# Minibinder mutations against a Meloidogyne SHSP domain-containing protein

The target was a small heat shock protein (SHSP) domain-containing protein from Meloidogyne, the root-knot nematodes. The site comprised several strands and nearby loops. All effects on binding described here, like the structures behind them, were computed and not measured.

Target sequence, possibly a single domain: MLTAYRIPVSHDESSPKQWDWPLQHNDGVVKVQENSDNWEVDLDMSFFEPKEIEVKVIGDCLNFHCQHEKRSDVHGGTVSREVNRSYRLPDDLDRNTIKSHLMQNGVLRVTAKKRH

Starting minibinder, 65 residues: HNNYMKLKIEIDPKKYDEKLYKEIVSYYEKRYGKNVEIKVFFFKDSKGKPAAVRIFIDIPEELNQ

In silico complex, binder last:
């Protein structure tokens, strides 16, 4: 039976951001780090505010669904975005320790501890 | 099992041109490689007036496990 549950996204106190058309965006960083005790995934979520990011565990996968409504951009138009990404979770994680935090630089950091 | 990234961008038709399209293609191909699929759709309202330009970007990702 497939289980699904939501991971709350915490965040630092927000700073004003200049919302850009994708052409002015950083290269984004997707980083996965793992050692015997810890697991971490860093994702570029710089286009999204915390309330626009949904993080779920669905079965054995960590799922990210992100969506923002139309915004004015520097080109005088409007832009909306929708992104969906999924990652398989390692089998040895303590899933009760999964945490998600959106940093001021727009990186979403998801961490968890391993079981032993 | 759904290792993918799909992006939908909707743009005011008055701001869309071939230069902007080429910039979008260049950006995403540089970042994700030439296997990125980019499709553009032009929508009109009931009176035939341009209403929206939608750009769908499908990134086939092979993510490290």

At the start, the binder's first strand ran alongside target Arg81 to Arg85, and its first helix lay against the target loop carrying Trp21, Leu23 and Asp27. Each step made one script-chosen mutation in the working design, meaning the best design up to that point.

## The chain ends and the first helix

Step 1 was H1Q. Computationally, this binder bound comparably to the working design, and the mutation was not kept. The N-terminal histidine had only grazed target Cys61, and glutamine found no lasting partner, suggesting there was little to lose.

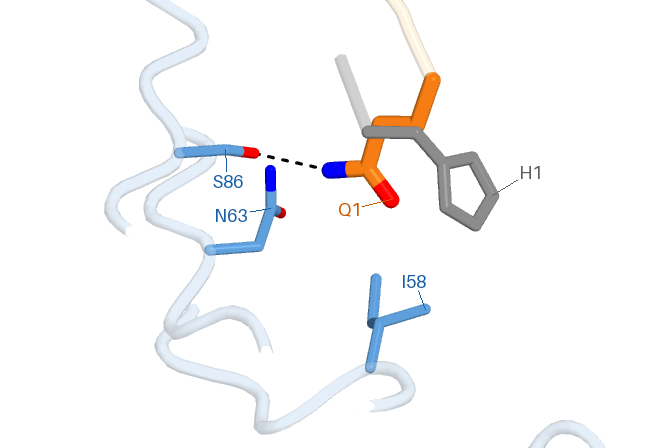
H1Q near target Ile58, Asn63 and Ser86, with the old side chain in gray, the new one in orange and target residues in blue. Each close-up shows one of several predicted models, with close polar atoms joined by dashes; the discussion ignores those that don't recur across predictions.

Step 2, L63F, made no appreciable difference to predicted complex formation and was set aside. In the binder's C-terminal loop, leucine had rested against target Tyr87, whereas phenylalanine lay against target Arg85. One packing partner may simply have replaced another.

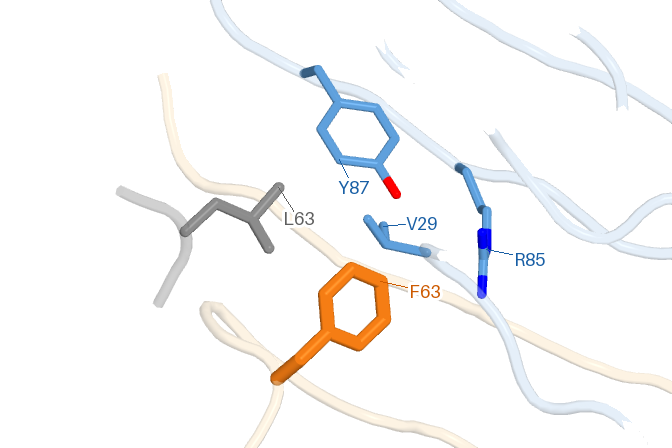
L63F with target Val29, Arg85 and Tyr87.

In step 3, the Y28M variant's predicted affinity was maintained, so the working design stood. Both side chains merely brushed target Pro22 from the first helix, although the binder's pose shifted.

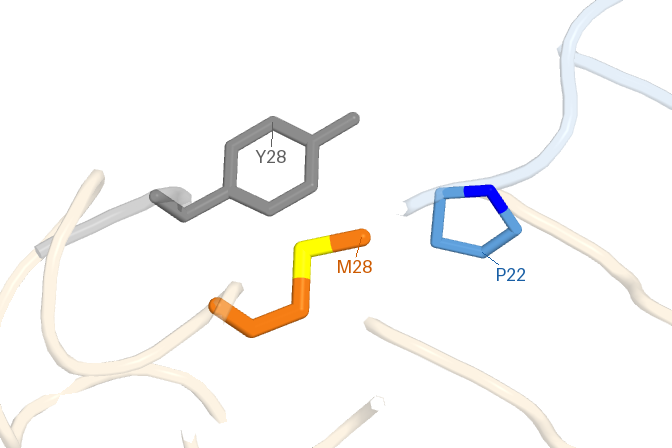
Y28M beside target Pro22.

## The first strand and the C-terminal tail

With K8H in step 4, modelled binding came out about equal to that of the working design, which kept its lysine. The binder moved, and this strand position's backbone hydrogen bond passed from target Glu82 to Ser80. Such pairing uses main-chain atoms, which may explain the tolerance.

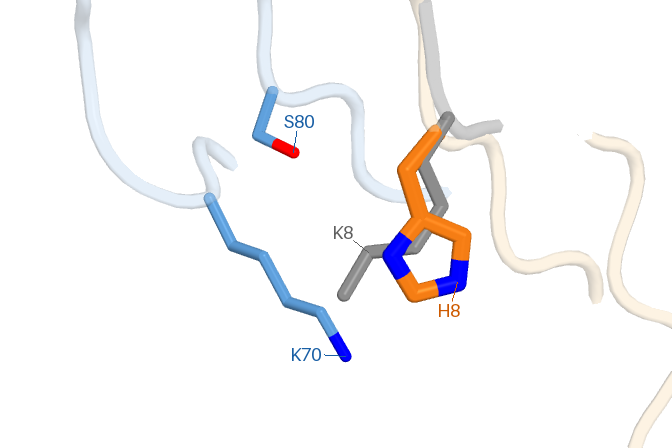
K8H with target Lys70 and Ser80.

Step 5 gave L63D, predicted to be about as good a binder as the working design and not retained. Aspartate gave up leucine's packing against target Tyr87, while binder Tyr27 gained a hydrogen bond to the backbone of target His25. Together with L63F, this suggested that the leucine contact was dispensable.

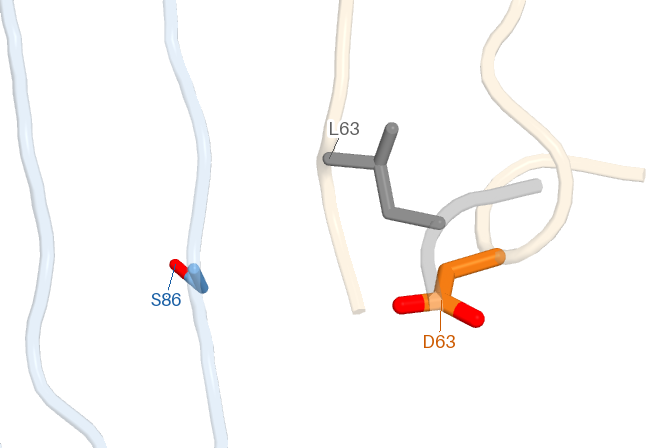
L63D with target Ser86.

With Q65H in place at step 6, the modelled target was engaged about as well as before, and glutamine stayed. Neither side chain at the binder's C-terminus held a consistent contact with the target.

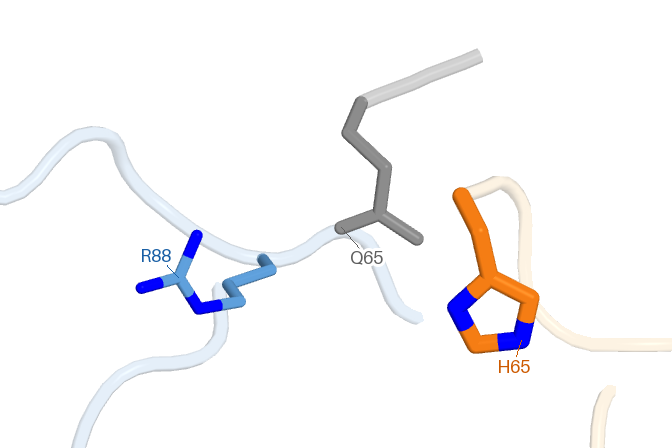
Q65H with target Arg88.

In step 7, the binder carrying I11V was computed to bind comparably to the working design and was not adopted. Valine, one carbon smaller, preserved this strand position's hydrophobic contact with target Trp21. Binder Arg31 lost its hydrogen bond to the backbone of target Asp27 and settled against target His25.

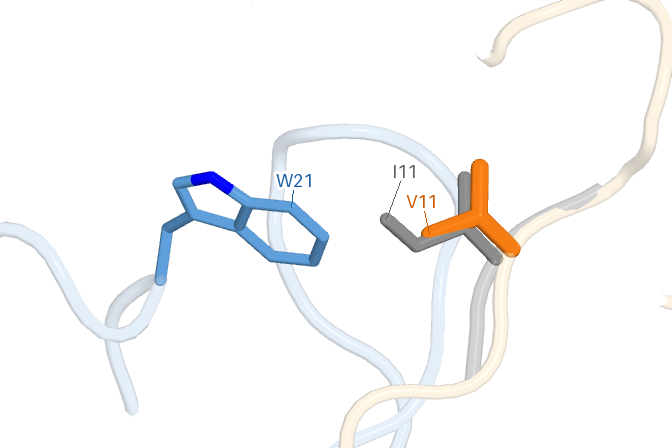
I11V beside target Trp21.

Step 8, I11F, had no clear consequence for predicted binding, so isoleucine remained. Phenylalanine also lay against target Trp21, and the same Arg31 hydrogen bond disappeared. Position 11 appeared to accept hydrophobic side chains of quite different sizes.

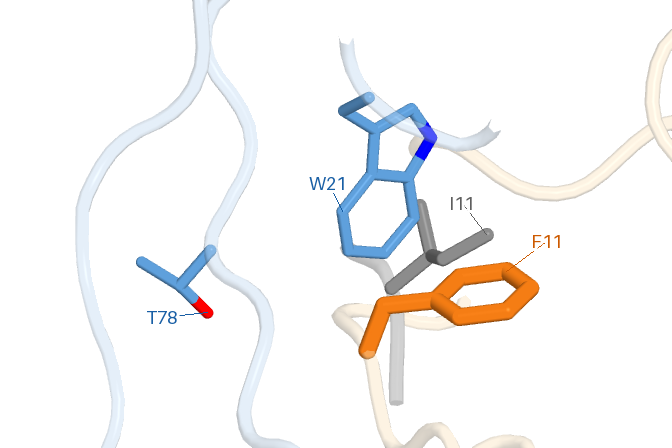
I11F with target Trp21 and Thr78.

In step 9, the Q65E variant's computed affinity held level, and the mutation was dropped. Like glutamine, glutamate formed no persistent contact, so the added negative charge found no stable partner.

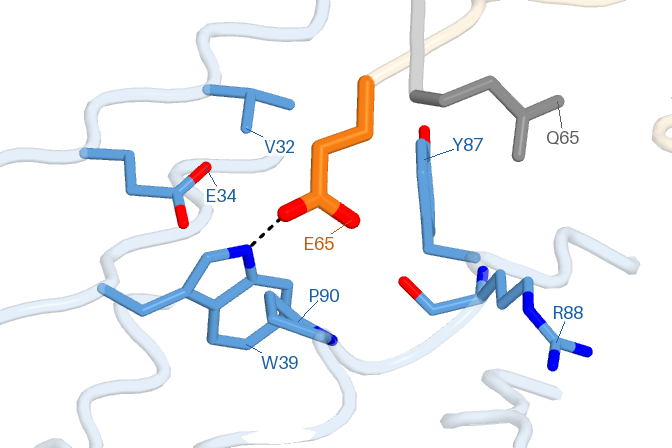
Q65E with target residues including Trp39, Tyr87 and Arg88.

With Y4K in step 10, predicted binding came out roughly equal, leaving the working design unchanged. On the first strand, tyrosine had packed against and hydrogen-bonded to target Asn84. In a shifted pose, lysine lay against target Ser86 and paired with its backbone. This may have offset losses elsewhere, including the packing of binder Ile11 against target Trp21 and binder Tyr27 against target Leu23.

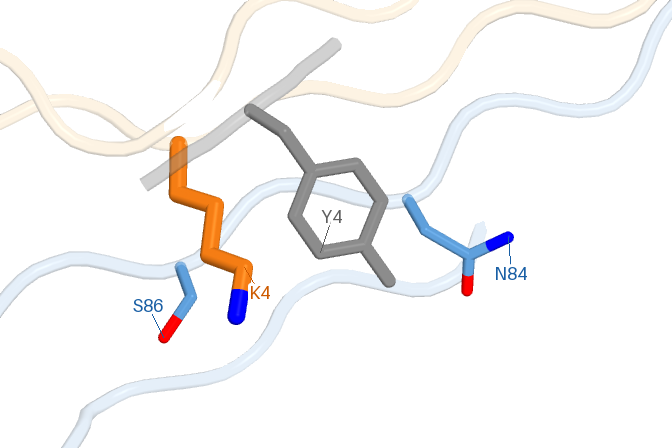
Y4K with target Asn84 and Ser86.

Step 11 produced D12H, expected to be about an equally good binder and not carried forward. The strand's aspartate had only skimmed target Gly77 and Thr78, and histidine made no regular contact, so little seemed to be at stake in this pose.

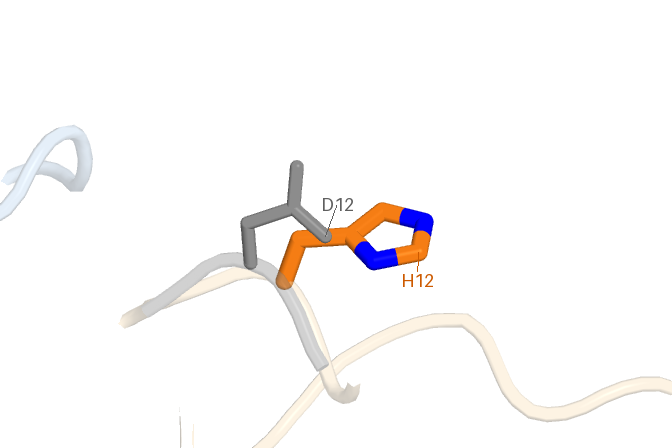
D12H, with no target residue near enough to be drawn.

With K6Y in place at step 12, the target was predicted to be engaged about as well as by the working design, which remained the starting sequence. Lysine had lightly touched target Glu82, Val83 and Asn84. Tyrosine packed against Glu82 and Asn84, hydrogen-bonded to the former and paired with the backbone of the latter. Binder Lys8 also gained a salt bridge to target Glu82. However, binder Met5 lost its packing with target Val83, and binder Arg31 lost contacts with target Asp27, perhaps cancelling the gains.

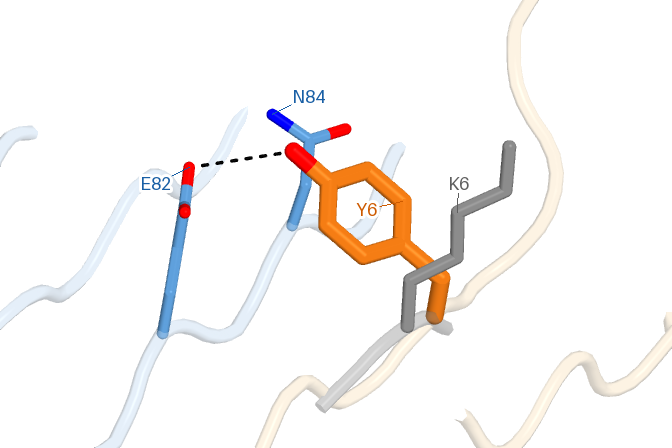
K6Y with target Glu82 and Asn84.

## The helix face at the target's Leu23 loop

Step 13 was Y27N. Computationally, this binder bound far more favorably than the working design and replaced it. Tyrosine had packed against target Leu23, whereas the smaller, polar asparagine only brushed target Leu23 and His25.

The new contacts appeared elsewhere: binder Asn3 packed against target Tyr87, binder Lys8 formed a salt bridge with target Glu82, and binder Ile11 reached target Val79. Removing a bulky ring from the helix may have let the whole binder seat better. The Lys8 and Ile11 contacts had also appeared with K6Y to no net benefit, so they were unlikely to be the full explanation.

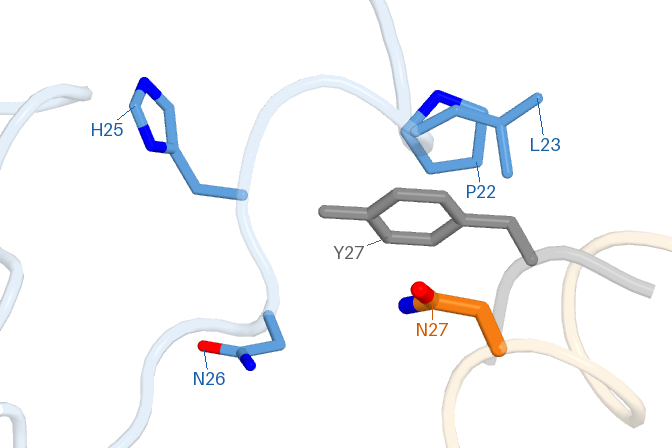
Y27N with target Pro22, Leu23, His25 and Asn26.

Step 14, R31Y, brought a large predicted loss in complex formation and was discarded. In the working design, this helix arginine lay against target Gly28 and hydrogen-bonded to the backbone of target Val29. Tyrosine packed against target His25 instead, and binder Asp12 lost its backbone pairing with target Thr78. A long, flexible, positively charged hydrogen-bond donor probably suited this loop, with its backbone carbonyls and acidic Asp27, better than a rigid ring did.

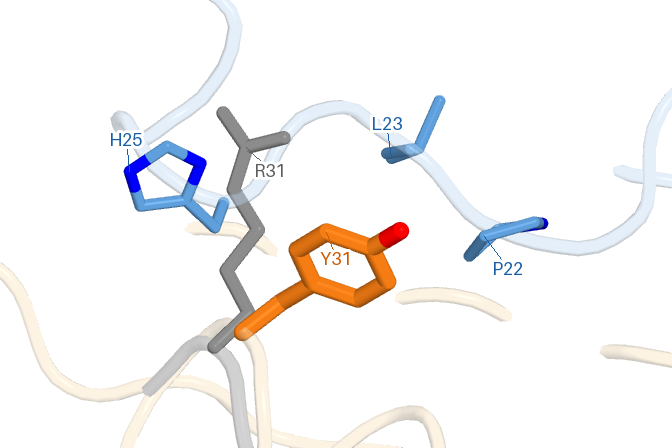
R31Y with target Pro22, Leu23 and His25.

## The loop between the binder's strand and helix

In step 15, the P13L variant's predicted affinity increased, and it became the working design, with Y27N retained. Neither proline nor leucine made sustained contact with the target, so the effect seemed indirect. Binder Tyr16 gained packing against target Trp21 and Pro22, while binder Ile9, Ile11 and Leu20 lost theirs with Trp21. Binder Asp12 also settled against target Thr78. Lifting proline's backbone constraint may have allowed the loop to reposition Tyr16.

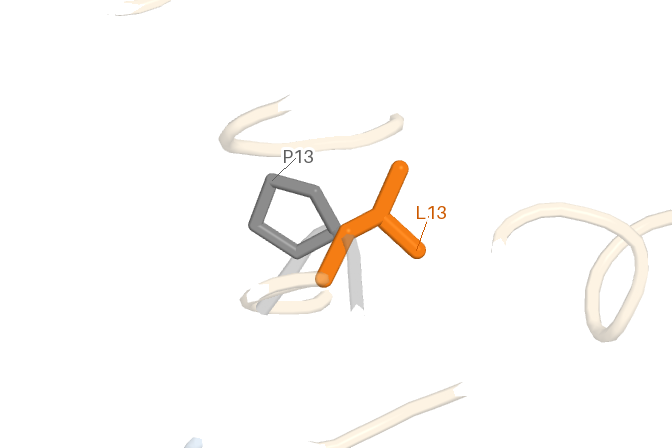
P13L, with no target residue within drawing distance.

With Y16F in step 16, modelled binding came out far weaker than for the working design, and tyrosine was kept. It had nestled among target Trp21, Pro22, Asp73 and Gly77 and hydrogen-bonded to Asp73. Phenylalanine, lacking only the hydroxyl, held none of these contacts, and binder Leu20 and Glu23 also lost their packing against target Leu23. The hydroxyl probably anchored the ring, which in turn may have steadied the neighboring helix.

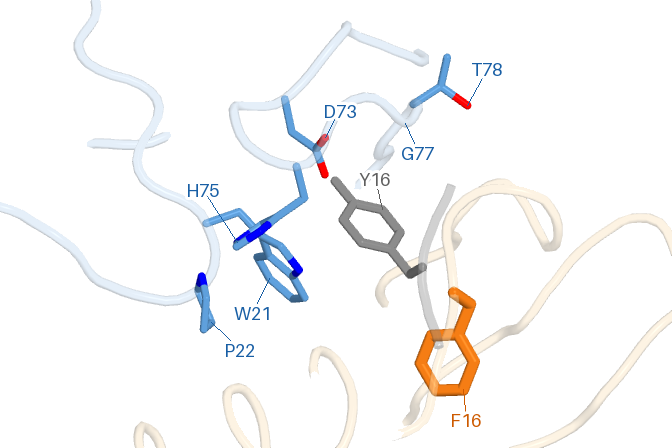
Y16F with target residues including Trp21, Pro22, Asp73 and Gly77.

## The whole interface

The best design overall was P13L/Y27N, predicted to bind far better than the start and modelled with a confident interface.

Final sequence: HNNYMKLKIEIDLKKYDEKLYKEIVSNYEKRYGKNVEIKVFFFKDSKGKPAAVRIFIDIPEELNQ

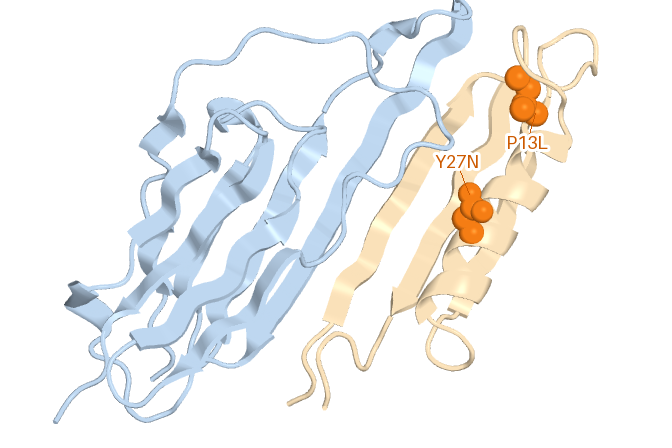
The whole final complex, with the target in pale blue, the binder in pale orange and the P13L/Y27N side chains as orange spheres.

The predictions favored a binder strand paired along the target's strand, with the backbones of binder positions 4, 6, 8, 10 and 12 bonded to target Ser86, Asn84, Glu82, Ser80 and Thr78, respectively. Hydrophobic binder Met5 and Leu7 covered target Val83, while binder Lys8 and Glu62 formed salt bridges with target Glu82 and Arg85. The mutations tried in this strand and at the chain ends changed little, though all were tested only in the starting design.

The clearest preferences lay in the binder's helix and the preceding loop. The models favored tyrosine at 16, with its ring against target Trp21 and Pro22 and a hydrogen bond to target Asp73. They favored small, polar asparagine at 27, which ended up hydrogen-bonded to target His25, and arginine at 31, which in the final complex bonded to His25 and formed a salt bridge with target Asp27. Leucine was preferred at 13, apparently for the loop's shape. The choices to avoid, by these predictions, were proline at 13, losing the hydroxyl at 16, and a bulky tyrosine at 27 or 31.